A binder for this site on a bacterial molybdopterin-binding protein must cover greasy side chains on strands and helices while coping with charged and polar groups close by. Burying hydrocarbon is generally favorable, but stripping water from a charge without supplying a partner is costly. Our binder is a nanobody, and each step edits the reference, meaning the best design so far. All structures and binding outcomes here are computed, not measured.

Target sequence: MMQKLIPLLFLCALVGCASSPSDKGAILIDGDLRHSRQWTAAMIESELASDIRIVNHATRDGAVSLRAIPLSSLVRLAEPRIDDSKKNHALAFAVVVSATDGYSAVFTYDEVVPFRDAPDYVYLAFAEAGGPLPPKYAPARLVLESAKGDARKMYAVDHIRVVDLADSRSAAQP

Starting nanobody: EVQLVESGGGLVQAGGSLRLSCVASGITISNSGLAWYRQPPGNERDWVATIINEYTAYADSVKGRFTVSRDNAKNTLYLQMNSLEPEDTATYYCWDLTKNIWGQGTLVTVSS

Predicted complex (target, then binder):
């Protein structure tokens, strides 16, 4: 009896690590960009500390304070394959944000990476102010700053895909 | 079952106008990214226009002449094409970015 429980616990550790193509607390960023990467809350805390903001998110039970970064912080580091020699190439880019259950929302590149000094609109919350996100909302919540009526907010975000719509190969890909 | 069905193509003289429709079924287009592409005869499929939420973007070759829009109540995407040129001759396809689903296409022929 006890030896079967011990192997089960040992197997759960091994199987849990081996069964996830991405870390369960990680957010994958990939697509038409130079630097695909998986990001965890710990990596954001250590590498993007200066970008962290406190954002307030309204719920039915009041407000919750979240620790978040601009989504532009991740997208800029990934270096989208924008060809500056082509006029307005960035306008043909889209950003697809997906949750663990496959729900997706689409943003323009300009909504995610604002031009010059425009304020950020799209934030990725990776923790609550007092601790980690509850498991229901992990790995991240998508928070839209000043976006009254915008239905694209979501939780359990684990994937950010940057797509060049002007590249016919990217449009043909699943 | 998810389908996109284009219509409104045909023969038009240079300088004329056409409006293409793309009716969606099995999805709700209001939260999707939608786009028009075109395939000129003997050529690859080229991006024409995109609508995401209220934002629109256009290929340089059609900017100022084409307008993409949608009617969420009819679950329909539109492409208004004005000042048509022979170089606009192509099969026009609508595409849902999030589902990666294409329509069957509608042929537009612009005579000189």
């Amino acid at each position: 009896m006890m030896q079967k429980l011990i192997p089960l616990l040992f197997l759960c550790a091994l199987v849990g690590c081996a069964s996830s193509p991405s870390d369960k607390g990680a957010i994958l960023i990939d697509g038409d960009l130079r630097h695909s990467r998986q990001w965890t809350a710990a990596m954001i805390e250590s590498e993007l500390a200066s970008d962290i903001r406190i954002v307030n998110h309204a719920t039915r039970d009041g407000a919750v304070s979240l620790r978040a970064i601009p989504l532009s912080s991740l997208v800029r580091l990934a270096e989208p394959r924008i060809d500056d020699s082509k006029k307005n190439h960035a306008l043909a880019f889209a950003v697809v944000v997906s949750a663990t259950d496959g729900y997706s929302a689409v943003f323009t590149y300009d909504e995610v990476v604002p031009f010059r000094d425009a304020p950020d609109y799209v934030y990725l919350a990776f923790a609550e102010a007092g601790g980690p996100l509850p498991p229901k909302y992990a790995p991240a919540r998508l928070v839209l700053e000043s976006a009254k009526g915008d239905a694209r907010k979501m939780y359990a975000v684990d994937h950010i895909r940057v797509v060049d719509l002007a590249d016919s190969r990217s449009a043909a890909q699943p | 079952e998810v389908q996109l069905v284009e219509s409104g193509g045909g023969l038009v003289q240079a300088g004329g106008s056409l409006r293409l429709s793309c009716v969606a079924s099995g999805i709700t287009i209001s939260n999707s990214g939608l786009a028009w592409y075109r395939q000129p005869p003997g050529n690859e499929r080229d991006w024409v226009a995109t609508i995401i939420n209220e934002y629109t973007a256009y290929a340089d070759s059609v900017k100022g002449r084409f307008t993409v829009s949608r009617d969420n109540a009819k679950n329909t995407l539109y492409l208004q094409m004005n000042s048509l040129e022979p170089e606009d001759t192509a099969t026009y396809y609508c595409w849902d970015l999030t589902k990666n689903i294409w329509g069957q296409g509608t042929l537009v022929t612009v005579s000189s």

Numbering runs sequentially along each chain, not by an antibody scheme, and all edits are in the binder.

Are p.Ile52Val and p.Asn53Ser together likely to harm binding? Yes, they are predicted to be harmful. In the binder's CDR2, Ile52 rests on target strand residues Val106, Phe107 and Thr108, and Asn53 on target Arg152. With both shortened, no reliable complex emerges, so neither edit can be singled out. The starting design remains the reference.

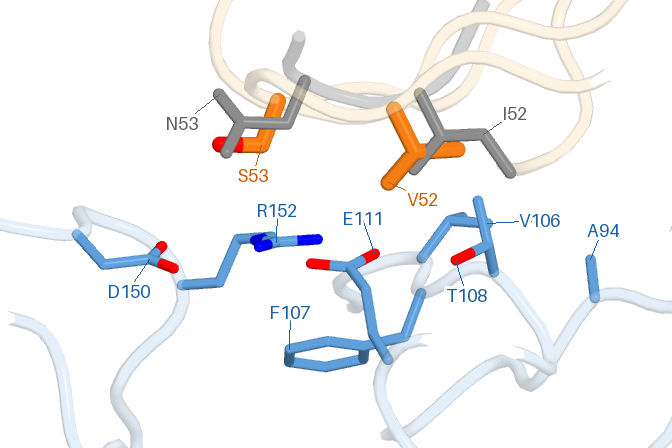
The edits p.Ile52Val and p.Asn53Ser near target Val106, Thr108 and Arg152, with old side chains gray, new ones orange and target residues blue. Dashes in these pictures mark polar contacts in a single prediction; the discussion ignores those that don't recur across predictions.

What impact do p.Asn53Arg and p.Asn100Val have on binding strength? Predicted strength increases. Arg53 forms a salt bridge with target Asp150, despite lying against the like-charged Arg152. In CDR3, Asn100 only grazes target Ala171 and Ala172, whereas Val100 meets Pro174. Binder Arg45 and Trp95 also gain hydrogen bonds. Either edit could be responsible, and both are carried forward.

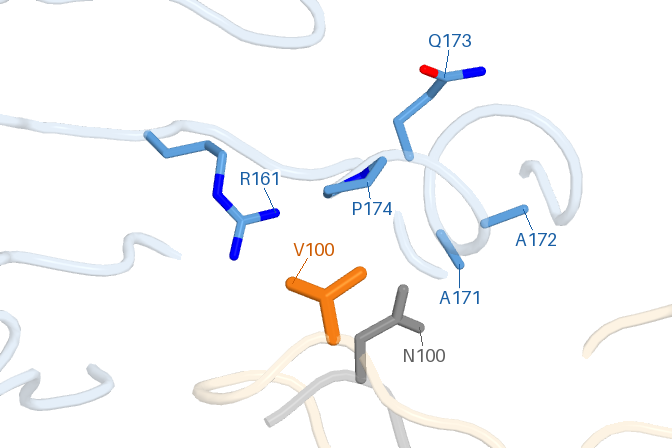
The edit p.Asn100Val beside target Ala171, Ala172 and Pro174.

Is binding lower or higher after p.Gly33Leu and p.Ile52Asn? Much lower, by prediction, with no dependable pose. Gly33 in CDR1 lies just within reach of target Val106, so leucine may crowd it, while Asn52 would put a polar amide against that same greasy residue. Both edits are dropped.

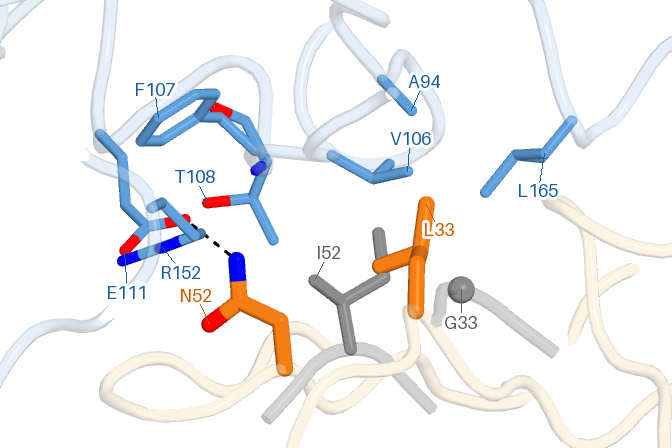
The edits p.Ile52Asn and p.Gly33Leu around target Val106, Phe107 and Thr108.

After p.Tyr55Arg, how well does the nanobody bind? Probably better than before. In CDR2, Tyr55 touches target Thr108 and hydrogen-bonds to the backbone of Leu91. Arginine gives up that bond but keeps Thr108 and forms salt bridges with Asp110 and Glu111. A positive charge seems to suit this acidic helix, and the design becomes the reference.

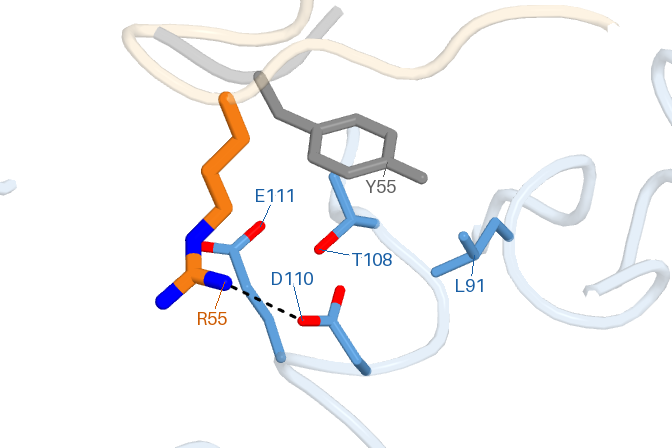
The edit p.Tyr55Arg among target Leu91, Thr108, Asp110 and Glu111.

Is p.Asn31Asp likely to be harmful? No, likely neutral. Neither side chain at this CDR1 position makes lasting contact with the target, which probably explains why the added charge matters little. The reference is unchanged.

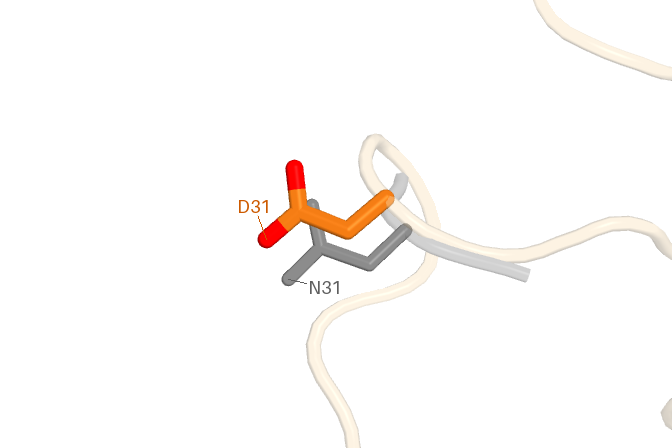
The edit p.Asn31Asp, with no target residue near enough to draw.

How does p.Arg53Asn affect binding strength? Predicted strength is essentially unaffected. The salt bridge to target Asp150 and a hydrogen bond to the Gly149 backbone disappear, but so does the like charge beside Arg152, and Asn53 hydrogen-bonds to Glu111. These changes may cancel, so the bridge looks dispensable here. The reference keeps Arg53.

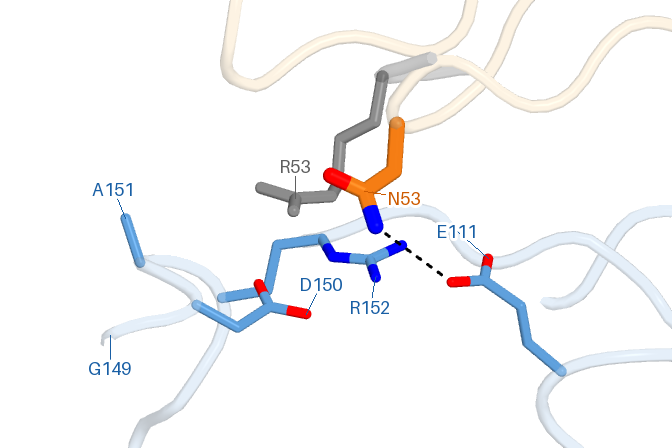
The edit p.Arg53Asn near target Glu111, Asp150 and Arg152.

Do p.Gly33Phe, p.Arg55His and p.Leu97Glu leave binding lower or higher? Far lower in the prediction, which finds no convincing arrangement. Phenylalanine adds bulk beside target Val106, and histidine is mostly uncharged where arginine pairs with two acids. Glutamate puts a charge where CDR3's Leu97 covers target Val96, Val106 and Val163. Any of these could hurt, and none is kept.

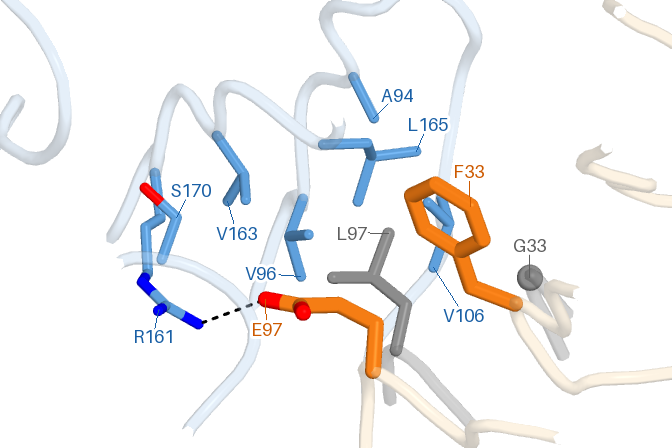
The edits p.Leu97Glu and p.Gly33Phe facing target Val96, Val106 and Val163.

With p.Ile52Leu, p.Arg53Asn and p.Val100Ile, how well does it bind? Probably far less well. Leu52 keeps its strand contacts and adds target Ala94, while Ile100 leaves the target's tail for Arg161. Binder Arg55 loses its bridge to target Glu111. Since Asn53 alone is neutral, suspicion falls on the other edits or on the combination. The reference stands.

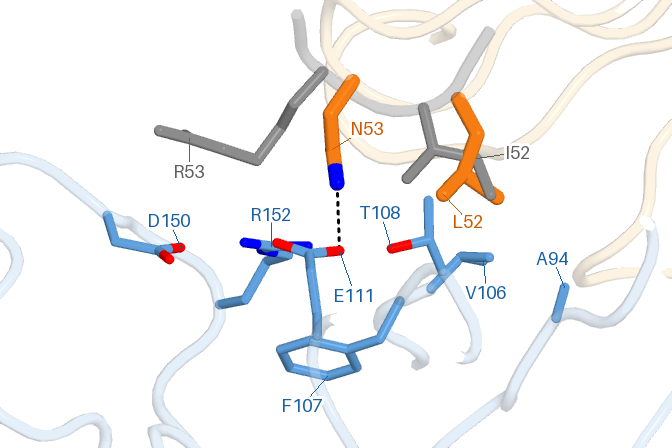
The edits p.Ile52Leu and p.Arg53Asn near target Ala94, Val106 and Arg152.

Are p.Ile52Val, p.Leu97Ile and p.Val100Thr likely to be harmful? No, likely beneficial. Val52 keeps isoleucine's partners despite being smaller. Ile97 still covers target Val106 and trades Val96 and Val163 for Leu165, while Thr100 only brushes the tail that valine lies against. These contacts do not readily explain the gain. All three edits enter the reference.

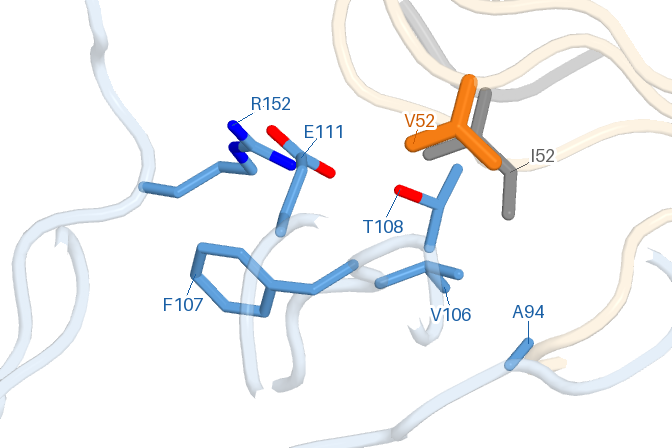
The edit p.Ile52Val against target Val106, Phe107 and Thr108.

What do p.Val52Met and p.Arg53Tyr do to binding strength? Predicted strength falls sharply. Met52 reaches target Ala94 but loses Phe107, and Tyr53 lies against Asp150 without balancing its charge. Binder Arg55 again loses its bridge to target Glu111. As with leucine, a residue 52 that reaches Ala94 may displace CDR2. Neither edit is kept.

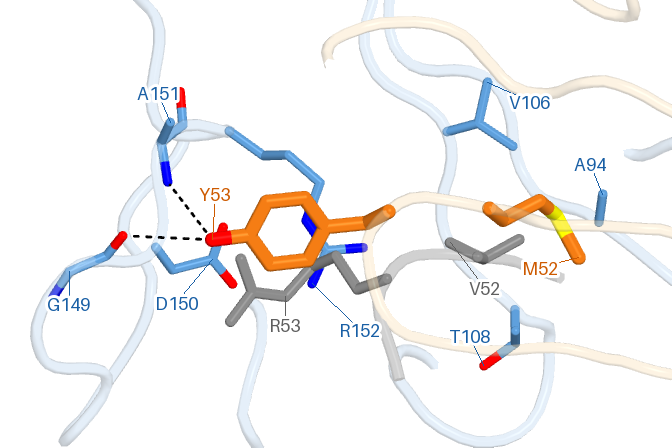
The edits p.Arg53Tyr and p.Val52Met near target Ala94, Val106 and Asp150.

Is binding lower or higher after p.Thr50Lys, p.Arg53Trp and p.Thr100Leu? It is computed to be much lower. Lys50 in CDR2 stays on target Leu165 and adds hydrogen bonds to the backbone of Leu91 and Phe93. Trp53 covers the target's Asp150 loop without a salt bridge, and Leu100 merely skims Arg161. Binder Trp47 and Ala57 lose packing, which suggests a poorer overall fit. The reference holds.

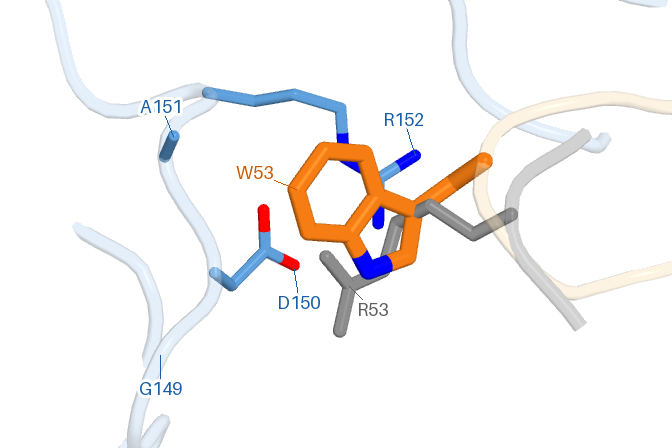
The edit p.Arg53Trp over target Asp150, Ala151 and Arg152.

After p.Arg53Tyr and p.Arg55Ser, how well does it bind? Probably less well. Tyr53 still touches target Asp150 and Arg152, and Ser55 touches Thr108, but the salt bridges from both positions are gone. Earlier single edits suggest that the loss at 55 matters more. Both arginines stay.

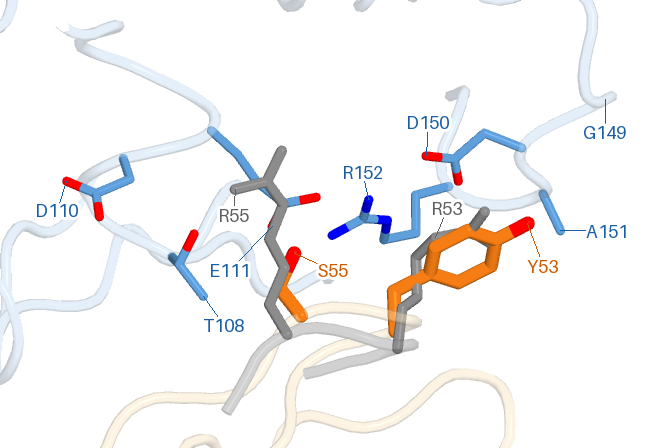
The edits p.Arg53Tyr and p.Arg55Ser near target Asp110, Glu111 and Asp150.

Are p.Thr50Arg and p.Thr100Ile likely to be harmful? No, likely neutral. Arg50 keeps target Leu165, reaches Thr108 and hydrogen-bonds to the Leu91 backbone, while Ile100 settles on Pro174. The cost of partly burying a charge may offset these additions. The reference is retained.

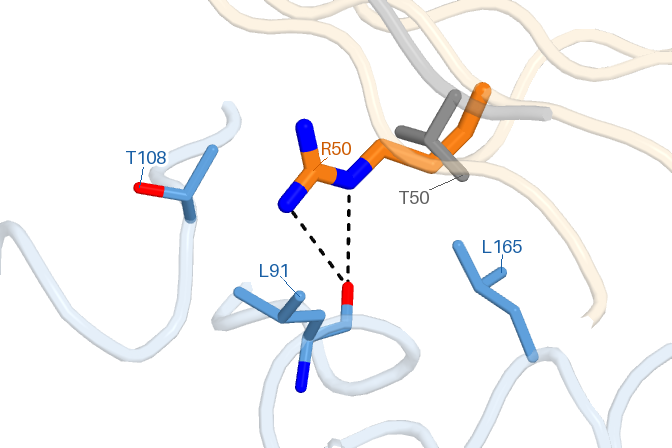
The edit p.Thr50Arg among target Leu91, Thr108 and Leu165.

What is the impact of p.Arg55Leu, p.Ala57Ser and p.Thr100Leu? Predicted binding strength decreases greatly. Leu55 still touches target Thr108 and Glu111 but cannot pair with the acids, a plausible source of the loss. Ser57 in CDR2 swaps packing on target Leu91 for a hydrogen bond to its backbone, and Leu100 meets Arg161 and Pro174. The edits are discarded.

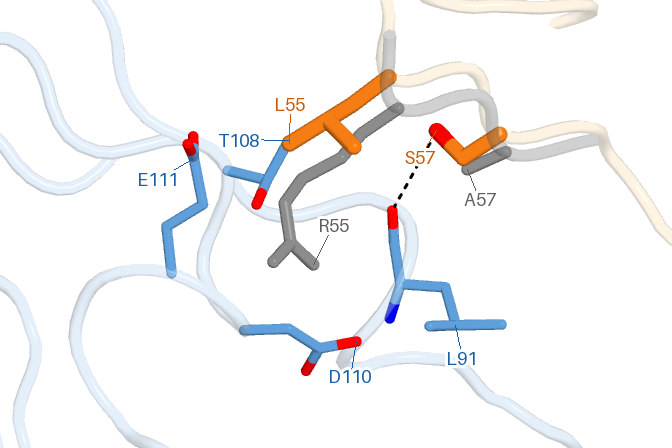
The edits p.Arg55Leu and p.Ala57Ser beside target Leu91, Asp110 and Glu111.

Is binding lower or higher with p.Gly33Asn, p.Arg53Lys and p.Thr100Gly? Far lower, as modelled. Lys53 preserves the bridge to target Asp150, and Gly100 makes no steady contact. Asn33 now presses on target Val106, while binder Thr98 loses that residue and Ile97 loses target Leu165. A side chain at 33 may be pushing CDR3 aside. The reference stays.

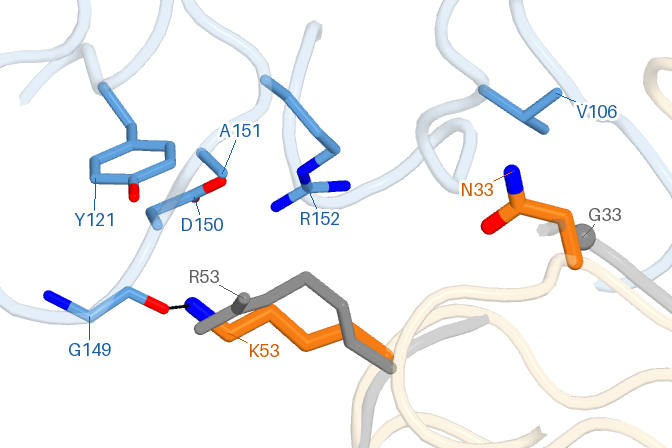
The edits p.Arg53Lys and p.Gly33Asn near target Val106, Asp150 and Arg152.

Following p.Arg55Lys and p.Ala57His, how well does it bind? Probably better. Lys55 retains the salt bridge to target Asp110, though not the one to Glu111. His57 keeps alanine's contact with target Leu91, adds Thr108 and hydrogen-bonds to Asp110. The pair may complement this patch more fully, and both edits join the reference.

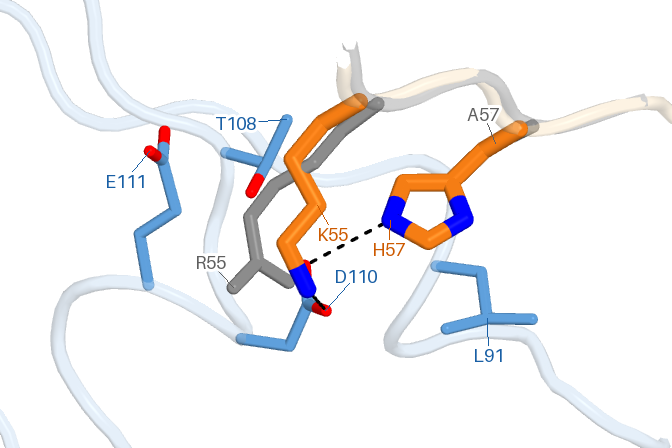
The edits p.Arg55Lys and p.Ala57His with target Leu91, Thr108 and Asp110.

Are p.Gly33Ile, p.Arg53Lys and p.Trp95Phe likely to be harmful? Yes, likely very harmful. Ile33 meets target Val106 as binder Val52 loses both Val106 and Phe107, again suggesting crowding. Lys53 loses target Asp150 yet stays near the positive Arg152. In CDR3, Phe95 touches target Ala171 as tryptophan does. None of the edits is adopted.

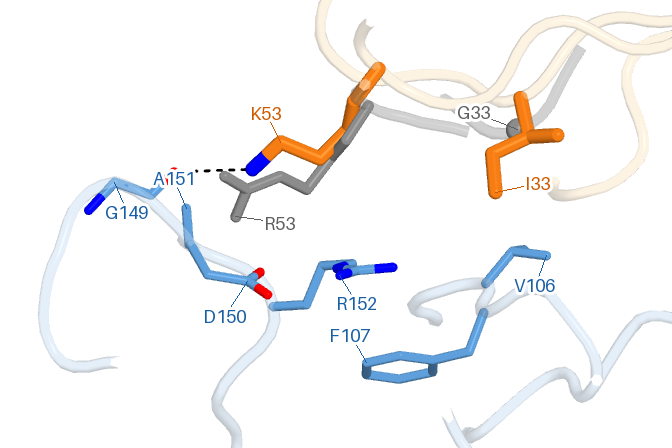
The edits p.Arg53Lys and p.Gly33Ile near target Val106, Phe107 and Arg152.

The best design overall carries p.Ile52Val, p.Asn53Arg, p.Tyr55Lys, p.Ala57His, p.Leu97Ile and p.Asn100Thr. It is predicted to bind far better than the start, through a confidently modelled interface.

Final nanobody: EVQLVESGGGLVQAGGSLRLSCVASGITISNSGLAWYRQPPGNERDWVATIVREKTHYADSVKGRFTVSRDNAKNTLYLQMNSLEPEDTATYYCWDITKTIWGQGTLVTVSS

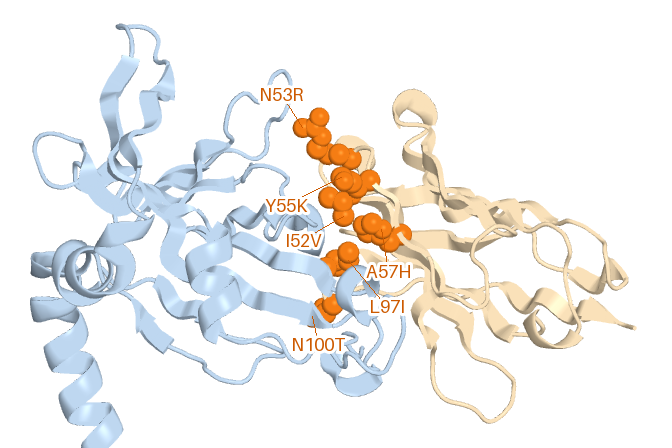
The whole final complex, with the target pale blue, the binder pale orange and side chains that differ from the start as orange spheres.

For this target, the predictions favor compact, branched hydrophobic residues on the strand surface: binder Val52 over target Val106, Phe107 and Thr108, and binder Ile97 over target Val106 and Leu165. Binder Tyr37, Trp47, Thr50, Trp95 and Trp102 complete the interface around target Leu165 and Ala171. The clearest preference is for a positive side chain at binder position 55, facing target Asp110 and Glu111, with Lys55 alongside His57 faring best. Arginine at binder position 53 pairs with target Asp150, although asparagine does about as well when tried alone.

The predictions argue against replacing binder Gly33, putting leucine, methionine or asparagine at 52, placing an aromatic ring at 53 or an acid at 97, and removing the charge at 55. These warnings come mostly from combined edits, so each is provisional. Extra contacts alone are a poor guide, and the favored designs add them while keeping the hydrophobic center and the acidic helix engaged.